Scientist: The surface this nanobody covers is a helical stretch and the neighboring loops of a DUF4160 domain-containing protein from Gammaproteobacteria.

The target is: MPASIVSPPVFLSSAMVALVQWLHYTVPMPTISRLQNCTITMYAADHQPPHFHVRMRDGREALIVIDTLSVLSGSIKPRELAEALAWAGANIPTLTAKWQELNP

The starting nanobody, numbered sequentially along its chain, is: QVQLVQSGGGLVQAGGSLRLSCAASVRDVRILVMGWYRQAPGKQRELVADIDFIGNTDYADSGKGRFTISRDNAKNTVYLQMNRLKPEDTAVYYCHAIVFGSGLSDAWGQGTQVTVSS

Structure prediction before any mutation:
Amino acid sequence: MPASIVSPPVFLSSAMVALVQWLHYTVPMPTISRLQNCTITMYAADHQPPHFHVRMRDGREALIVIDTLSVLSGSIKPRELAEALAWAGANIPTLTAKWQELNP
Amino acid sequence: QVQLVQSGGGLVQAGGSLRLSCAASVRDVRILVMGWYRQAPGKQRELVADIDFIGNTDYADSGKGRFTISRDNAKNTVYLQMNRLKPEDTAVYYCHAIVFGSGLSDAWGQGTQVTVSS
């Protein structure tokens, strides 16, 4: 399933959507790190920009841009994100490498 | 180690404005979140606003639209601009910081009185 097809038609873009859905169905979202108050996870074949997920114990979620650590989406408060952002700031190379592995 | 030194506060008439400042002195820790809490007599301490190191903010409903939190990273200082003050805003205001060194911890400033007269 290589993404090496140059200038793919819209039809090939639809095939990429099906692949992403299949991966999410058959492969669980990997846990990058388990912290005291949350977990850090990342999906394969996910949308740009490069990001990771912070999942709280109560099920709330935020998407954080790897390069800037800014909130891409989600409504988790600054106090609640503090642990995740501290870990992420010390682990940018790990997050970047994992993104490249899961989203070649 | 973190120490928080507050300034600002005082007495103001309803409709007036005040700006609170909180300067952090840190050693061997990073400041992740700074913010303001307040406590009126007979009430529990409540969040007013906070801001993280990348600029995400949270505001309590009671001050939303009237209060603005900001920070100066070069000075490790956070500011709370309070406009259109009401007597209900009368409280002791405490600076708060969440810091990361060997783990997460927090610290509190000494408190400053804000009194809004009608």

Colleague: The structures are models, so every effect on binding is a prediction, not a measurement.

Scientist: The first candidate is N56Y in CDR2, where the binder's N56 only grazes target V71 and P78. Does it improve on the starting design?

Colleague: No, predicted binding declines. The model cannot place this candidate with confidence, so there are no contacts to explain why.

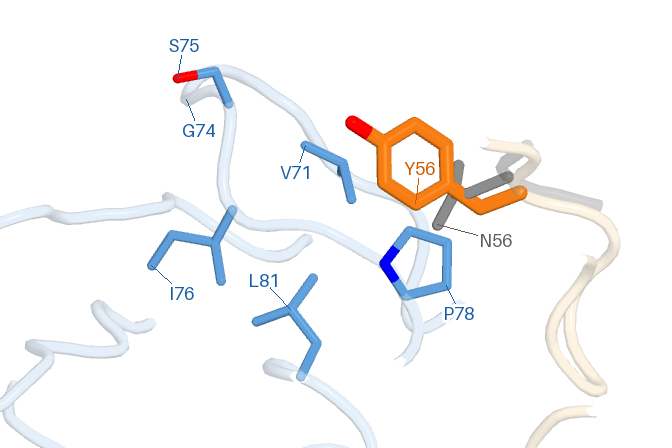
N56Y near target V71, I76 and P78, with the old side chain gray, the new one orange and target residues blue. Each close-up shows one of several predicted models, with close polar atoms joined by dashes; only those that persist from model to model count as bonds in the text.

Scientist: Also in CDR2, I54 rests against the target's loop residues L69 and S70. Can I order I54S without losing binding?

Colleague: Yes, predicted binding improves, and this becomes the incumbent. Serine keeps the S70 contact and gives up the one with L69. A small polar side chain may sit more easily against this loop than a branched, greasy one.

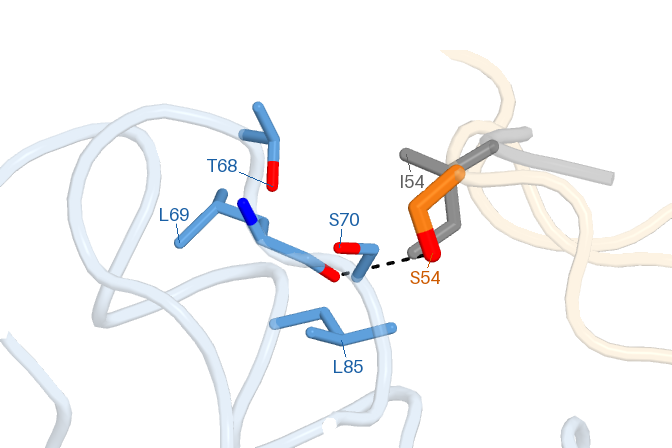
I54S beside target L69 and S70.

Scientist: D58, in CDR2, forms a salt bridge with target K77. What is the expected effect of D58N?

Colleague: It is expected to diminish binding sharply, and no reliable pose emerges. Asparagine is about the same size but neutral, so losing the charge pairing is a plausible cause.

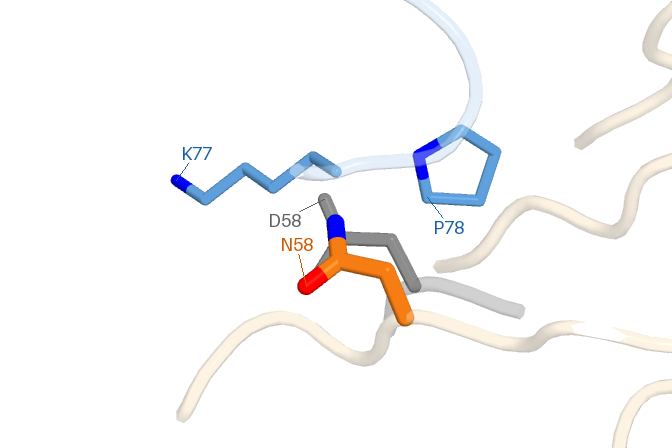
D58N beside target K77 and P78.

Scientist: With S54 in place, N56 touches target V71 and P78 and hydrogen-bonds to the I76 backbone. How does N56Y compare with the incumbent here?

Colleague: Predicted binding improves greatly, making this the new incumbent. Tyrosine keeps the backbone bond and lies against V71, I76, K77, P78 and L81, a broad, mostly nonpolar patch suited to a ring. Binder V33 also reaches R79 and L104 reaches A82, while D52 leaves P78. The two N56Y candidates differ only at position 54, so serine there may let the loop settle in a way that accommodates tyrosine.

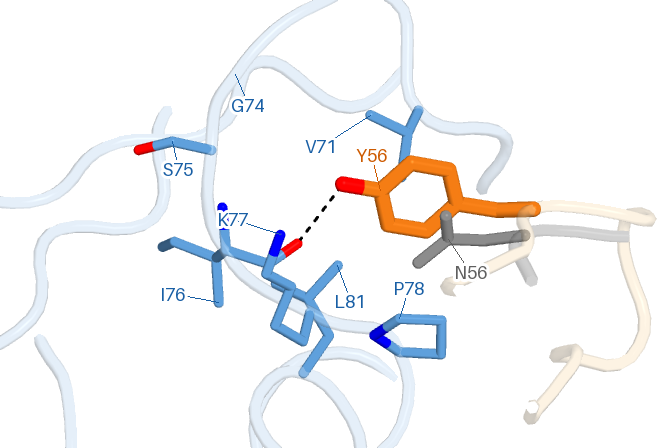
N56Y among target V71, I76, K77, P78 and L81.

Scientist: Given that patch and the bond to I76, can I order Y56F without losing binding?

Colleague: No, binding likely drops a long way. Phenylalanine retains only V71 and P78, and the backbone bond disappears. Binder F53 also loses target L85, though F100 gains A90. Only a hydroxyl has been removed, which suggests that it anchors the ring.

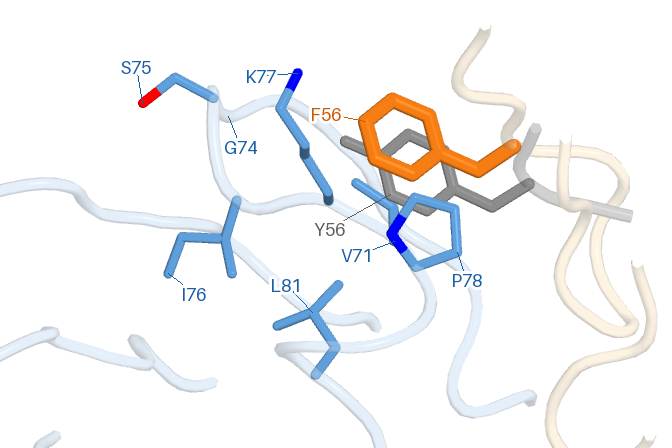
Y56F near target V71, I76, P78 and L81.

Scientist: In the incumbent, D58 touches target K77 and P78 and keeps its salt bridge. What should D58L do?

Colleague: It is expected to weaken binding greatly, with no trustworthy pose. Leucine branches like aspartate but presumably leaves the lysine's charge without a partner.

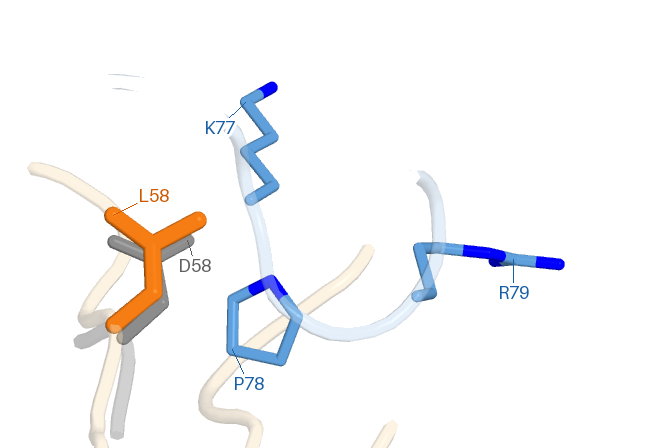
D58L near target K77, P78 and R79.

Scientist: D58E keeps a negative charge at that same K77 contact. Does it improve on the incumbent?

Colleague: No, predicted binding falls steeply, and the pose is again uncertain. Charge alone seems insufficient. Glutamate's extra carbon may put the carboxylate in the wrong place.

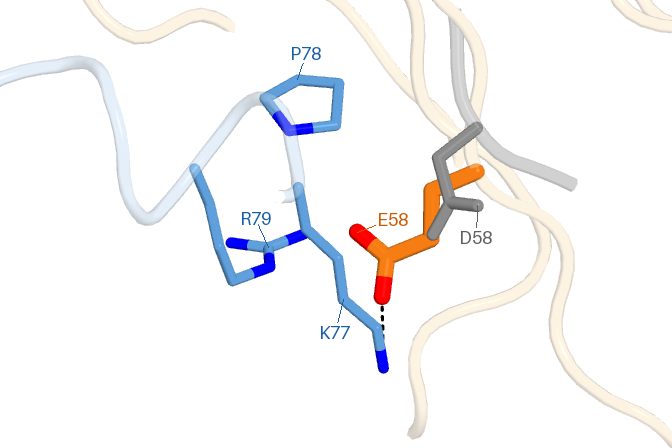
D58E near target K77, P78 and R79.

Scientist: In CDR3, I98 sits against R79 and A82 on the target helix. Is I98L safe to order?

Colleague: No, binding likely drops substantially, and the model settles on no dependable pose. Leucine is the same size as isoleucine, so the position of the branch may matter for the fit.

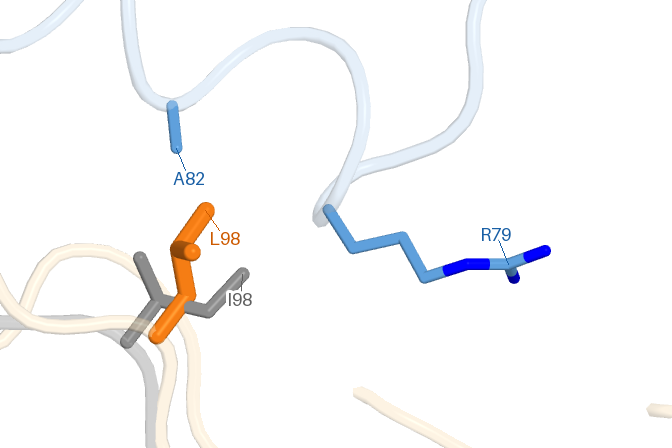
I98L, laid onto the earlier design's pose, beside target R79 and A82.

Scientist: F53, in CDR2, contacts target L69 and L85. What is the expected effect of F53W?

Colleague: It is expected to diminish binding. Tryptophan loses both leucines and just brushes T68. The larger ring probably does not fit where phenylalanine lies.

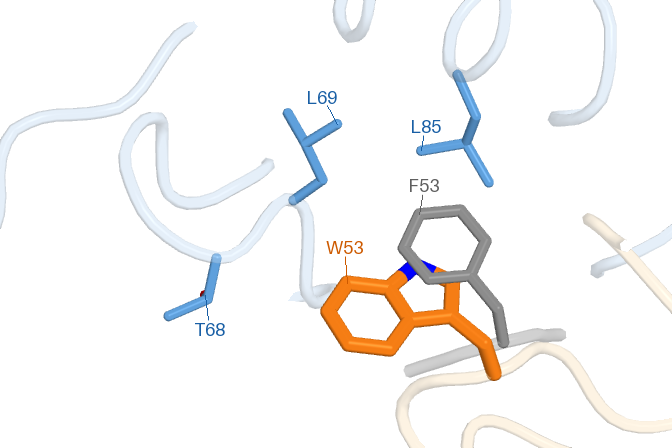
F53W near target T68, L69 and L85.

Scientist: L104, in CDR3, leans on target A82 and E83. Is L104V an improvement on the incumbent?

Colleague: No, predicted binding is much weaker. Valine loses both contacts and only skims A86, probably because it is too short. Binder Y56 gains a hydrogen bond to the G74 backbone, but that does not compensate.

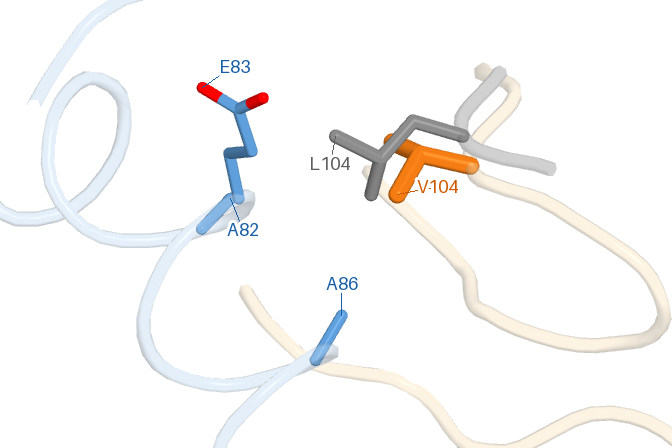
L104V near target A82, E83 and A86.

Scientist: Back at I98, with its contacts to target R79 and A82, can I order I98W without losing binding?

Colleague: No, a large drop is predicted. Tryptophan keeps only A82. Binder L32 shifts from A82 to L85 and V33 loses R79, while Y56 bonds to G74 and F100 reaches A90. The bulk seems to shift the binder on the helix. Together with leucine, this points to a need for isoleucine's shape.

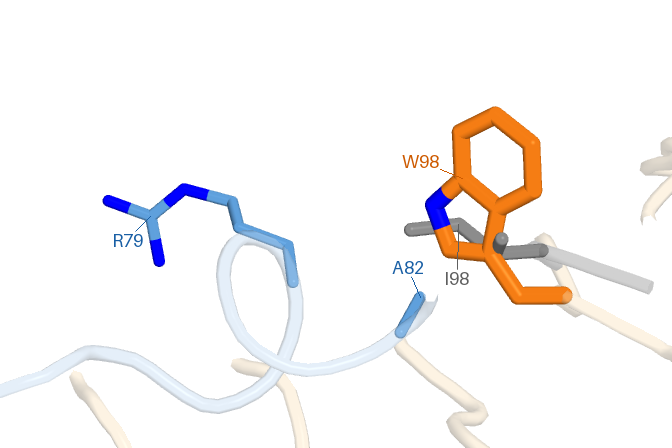
I98W beside target R79 and A82.

Scientist: What should F53L do to binding, given that F53 touches target L69 and L85?

Colleague: It is expected to diminish it severely, and no convincing pose comes out. In this incumbent, phenylalanine may bridge the two leucines in a way that neither a larger ring nor a shorter branched chain can.

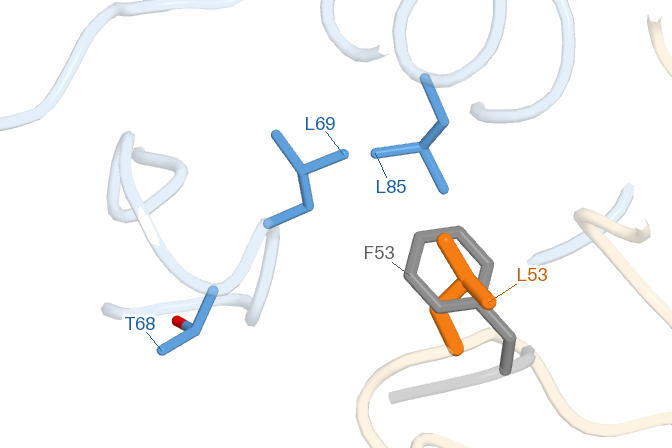
F53L near target T68, L69 and L85.

Scientist: L104Y puts a ring where leucine meets target A82 and E83. Does that beat the incumbent?

Colleague: No, predicted binding declines markedly. Tyrosine keeps both contacts and adds A86, so the contacts do not explain the loss. Touching more of the target is no guarantee of a better fit.

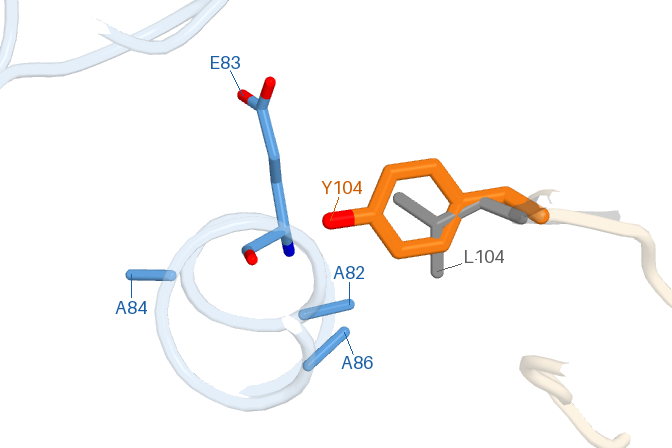
L104Y beside target A82, E83 and A86.

Scientist: D52, in CDR2, now lies against target L85. Can I order D52V without losing binding?

Colleague: Yes, binding should improve, and this candidate takes over as the incumbent. Valine touches both P78 and L85, and binder S54 gains a hydrogen bond to the L69 backbone. In exchange, V33 loses R79, F53 loses L85 and Y56 loses K77. The likely gain comes from replacing a charge, which is costly to bury, with a nonpolar group between nonpolar neighbors.

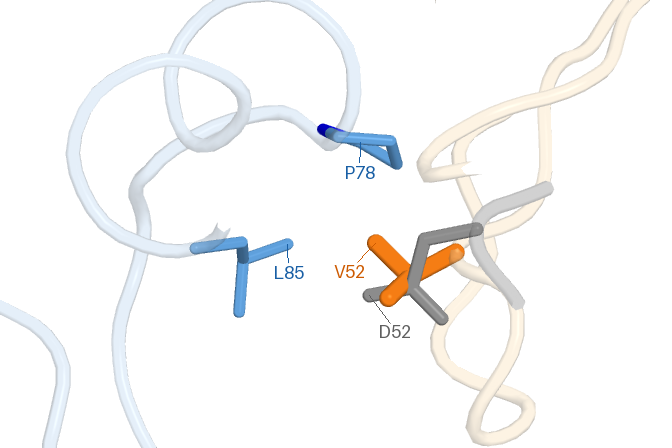
D52V beside target P78 and L85.

Scientist: Y56 now contacts target V71, I76, P78 and L81, and hydrogen-bonds to the backbones of G74 and I76. What is the expected effect of Y56P?

Colleague: It is expected to diminish binding heavily. Proline keeps only V71. Binder L32 and L104 lose A82 and F53 loses L69, although D50 touches R79, F100 reaches A90 and S54 makes a backbone-to-backbone bond with V71. Proline lacks both the aromatic ring and the hydroxyl, and it may also distort the loop.

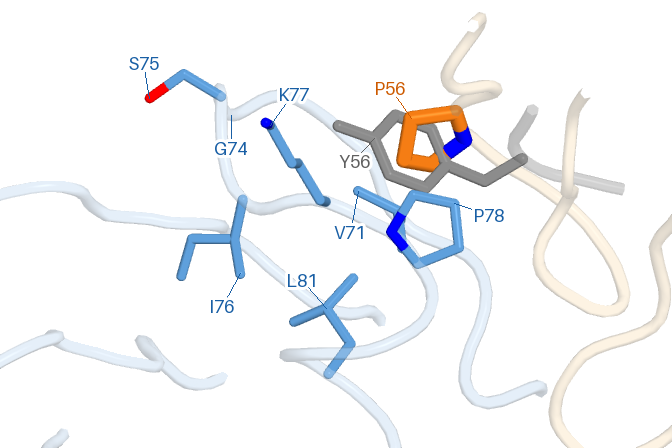
Y56P near target V71, G74, I76, P78 and L81.

Scientist: F53 is down to one partner, target L69. Does F53M improve on the incumbent?

Colleague: No, predicted binding is on a par, so the incumbent stays. Methionine makes no lasting target contact, but binder R30 gains a hydrogen bond to the A86 backbone and V33 regains R79. Position 53 may matter less once V52 covers L85, although the other replacements come from a different incumbent, so that remains uncertain.

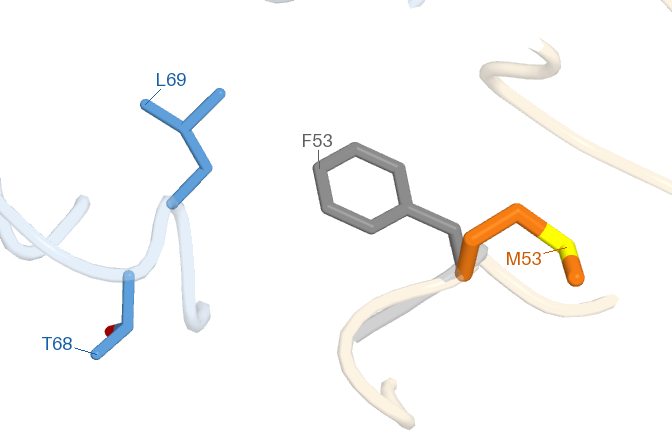
F53M near target T68 and L69.

Scientist: D58 still touches target P78 and pairs with K77. Can I order D58K without losing binding?

Colleague: No, binding likely drops. Lysine keeps only P78, and binder D50 loses its salt bridge to R79, though V33 touches that arginine. A positive charge probably suits this basic patch poorly. The contacts do not explain why the reversal costs less than the milder edits at 58, but it is also made on a different incumbent.

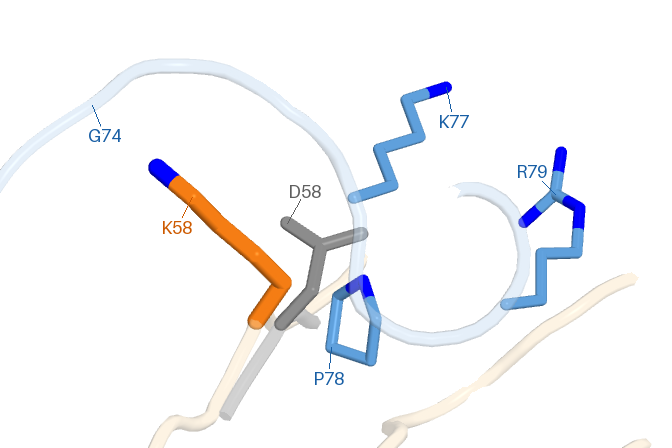
D58K near target K77, P78 and R79.

Scientist: Which design comes out best overall?

Colleague: The one carrying I54S, N56Y and D52V. It has a confidently modelled interface and is predicted to bind far better than the start.

Its sequence is: QVQLVQSGGGLVQAGGSLRLSCAASVRDVRILVMGWYRQAPGKQRELVADIVFSGYTDYADSGKGRFTISRDNAKNTVYLQMNRLKPEDTAVYYCHAIVFGSGLSDAWGQGTQVTVSS

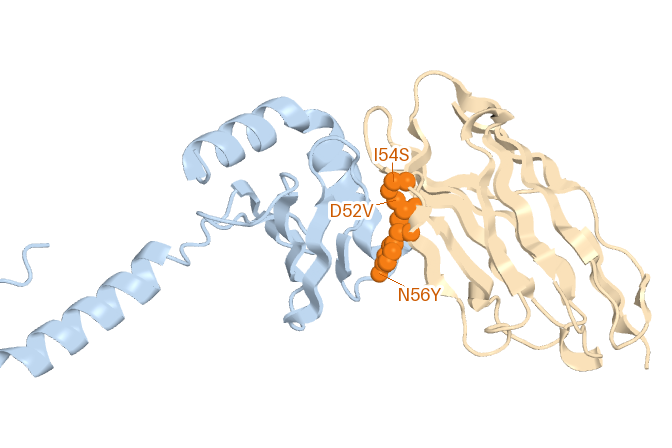
The whole final complex, with the target pale blue, the binder pale orange and the side chains that differ from the start as orange spheres.

Scientist: So what does this target want from a binder?

Colleague: The predictions favor a CDR2 that combines nonpolar contact with bonds to the target's backbone. That means tyrosine at 56, covering the patch around V71 and P78 while bonding to G74 and I76, paired with a small serine at 54. Valine at 52 suits P78 and L85. Aspartate is favored at 58 for K77, and D50 pairs with R79. Along the helix, the models prefer isoleucine at 98 and leucine at 104, with binder L32, V33 and F100 adding nonpolar contacts that no edit tests. Phenylalanine serves at 53, as does methionine alongside V52.

They disfavor losing the hydroxyl or ring at 56, changing the charge or length at 58, tryptophan or leucine at 53, and reshaping the side chains at 98 and 104. Even conservative swaps can be costly here, and an edit's predicted value can depend on its neighbors.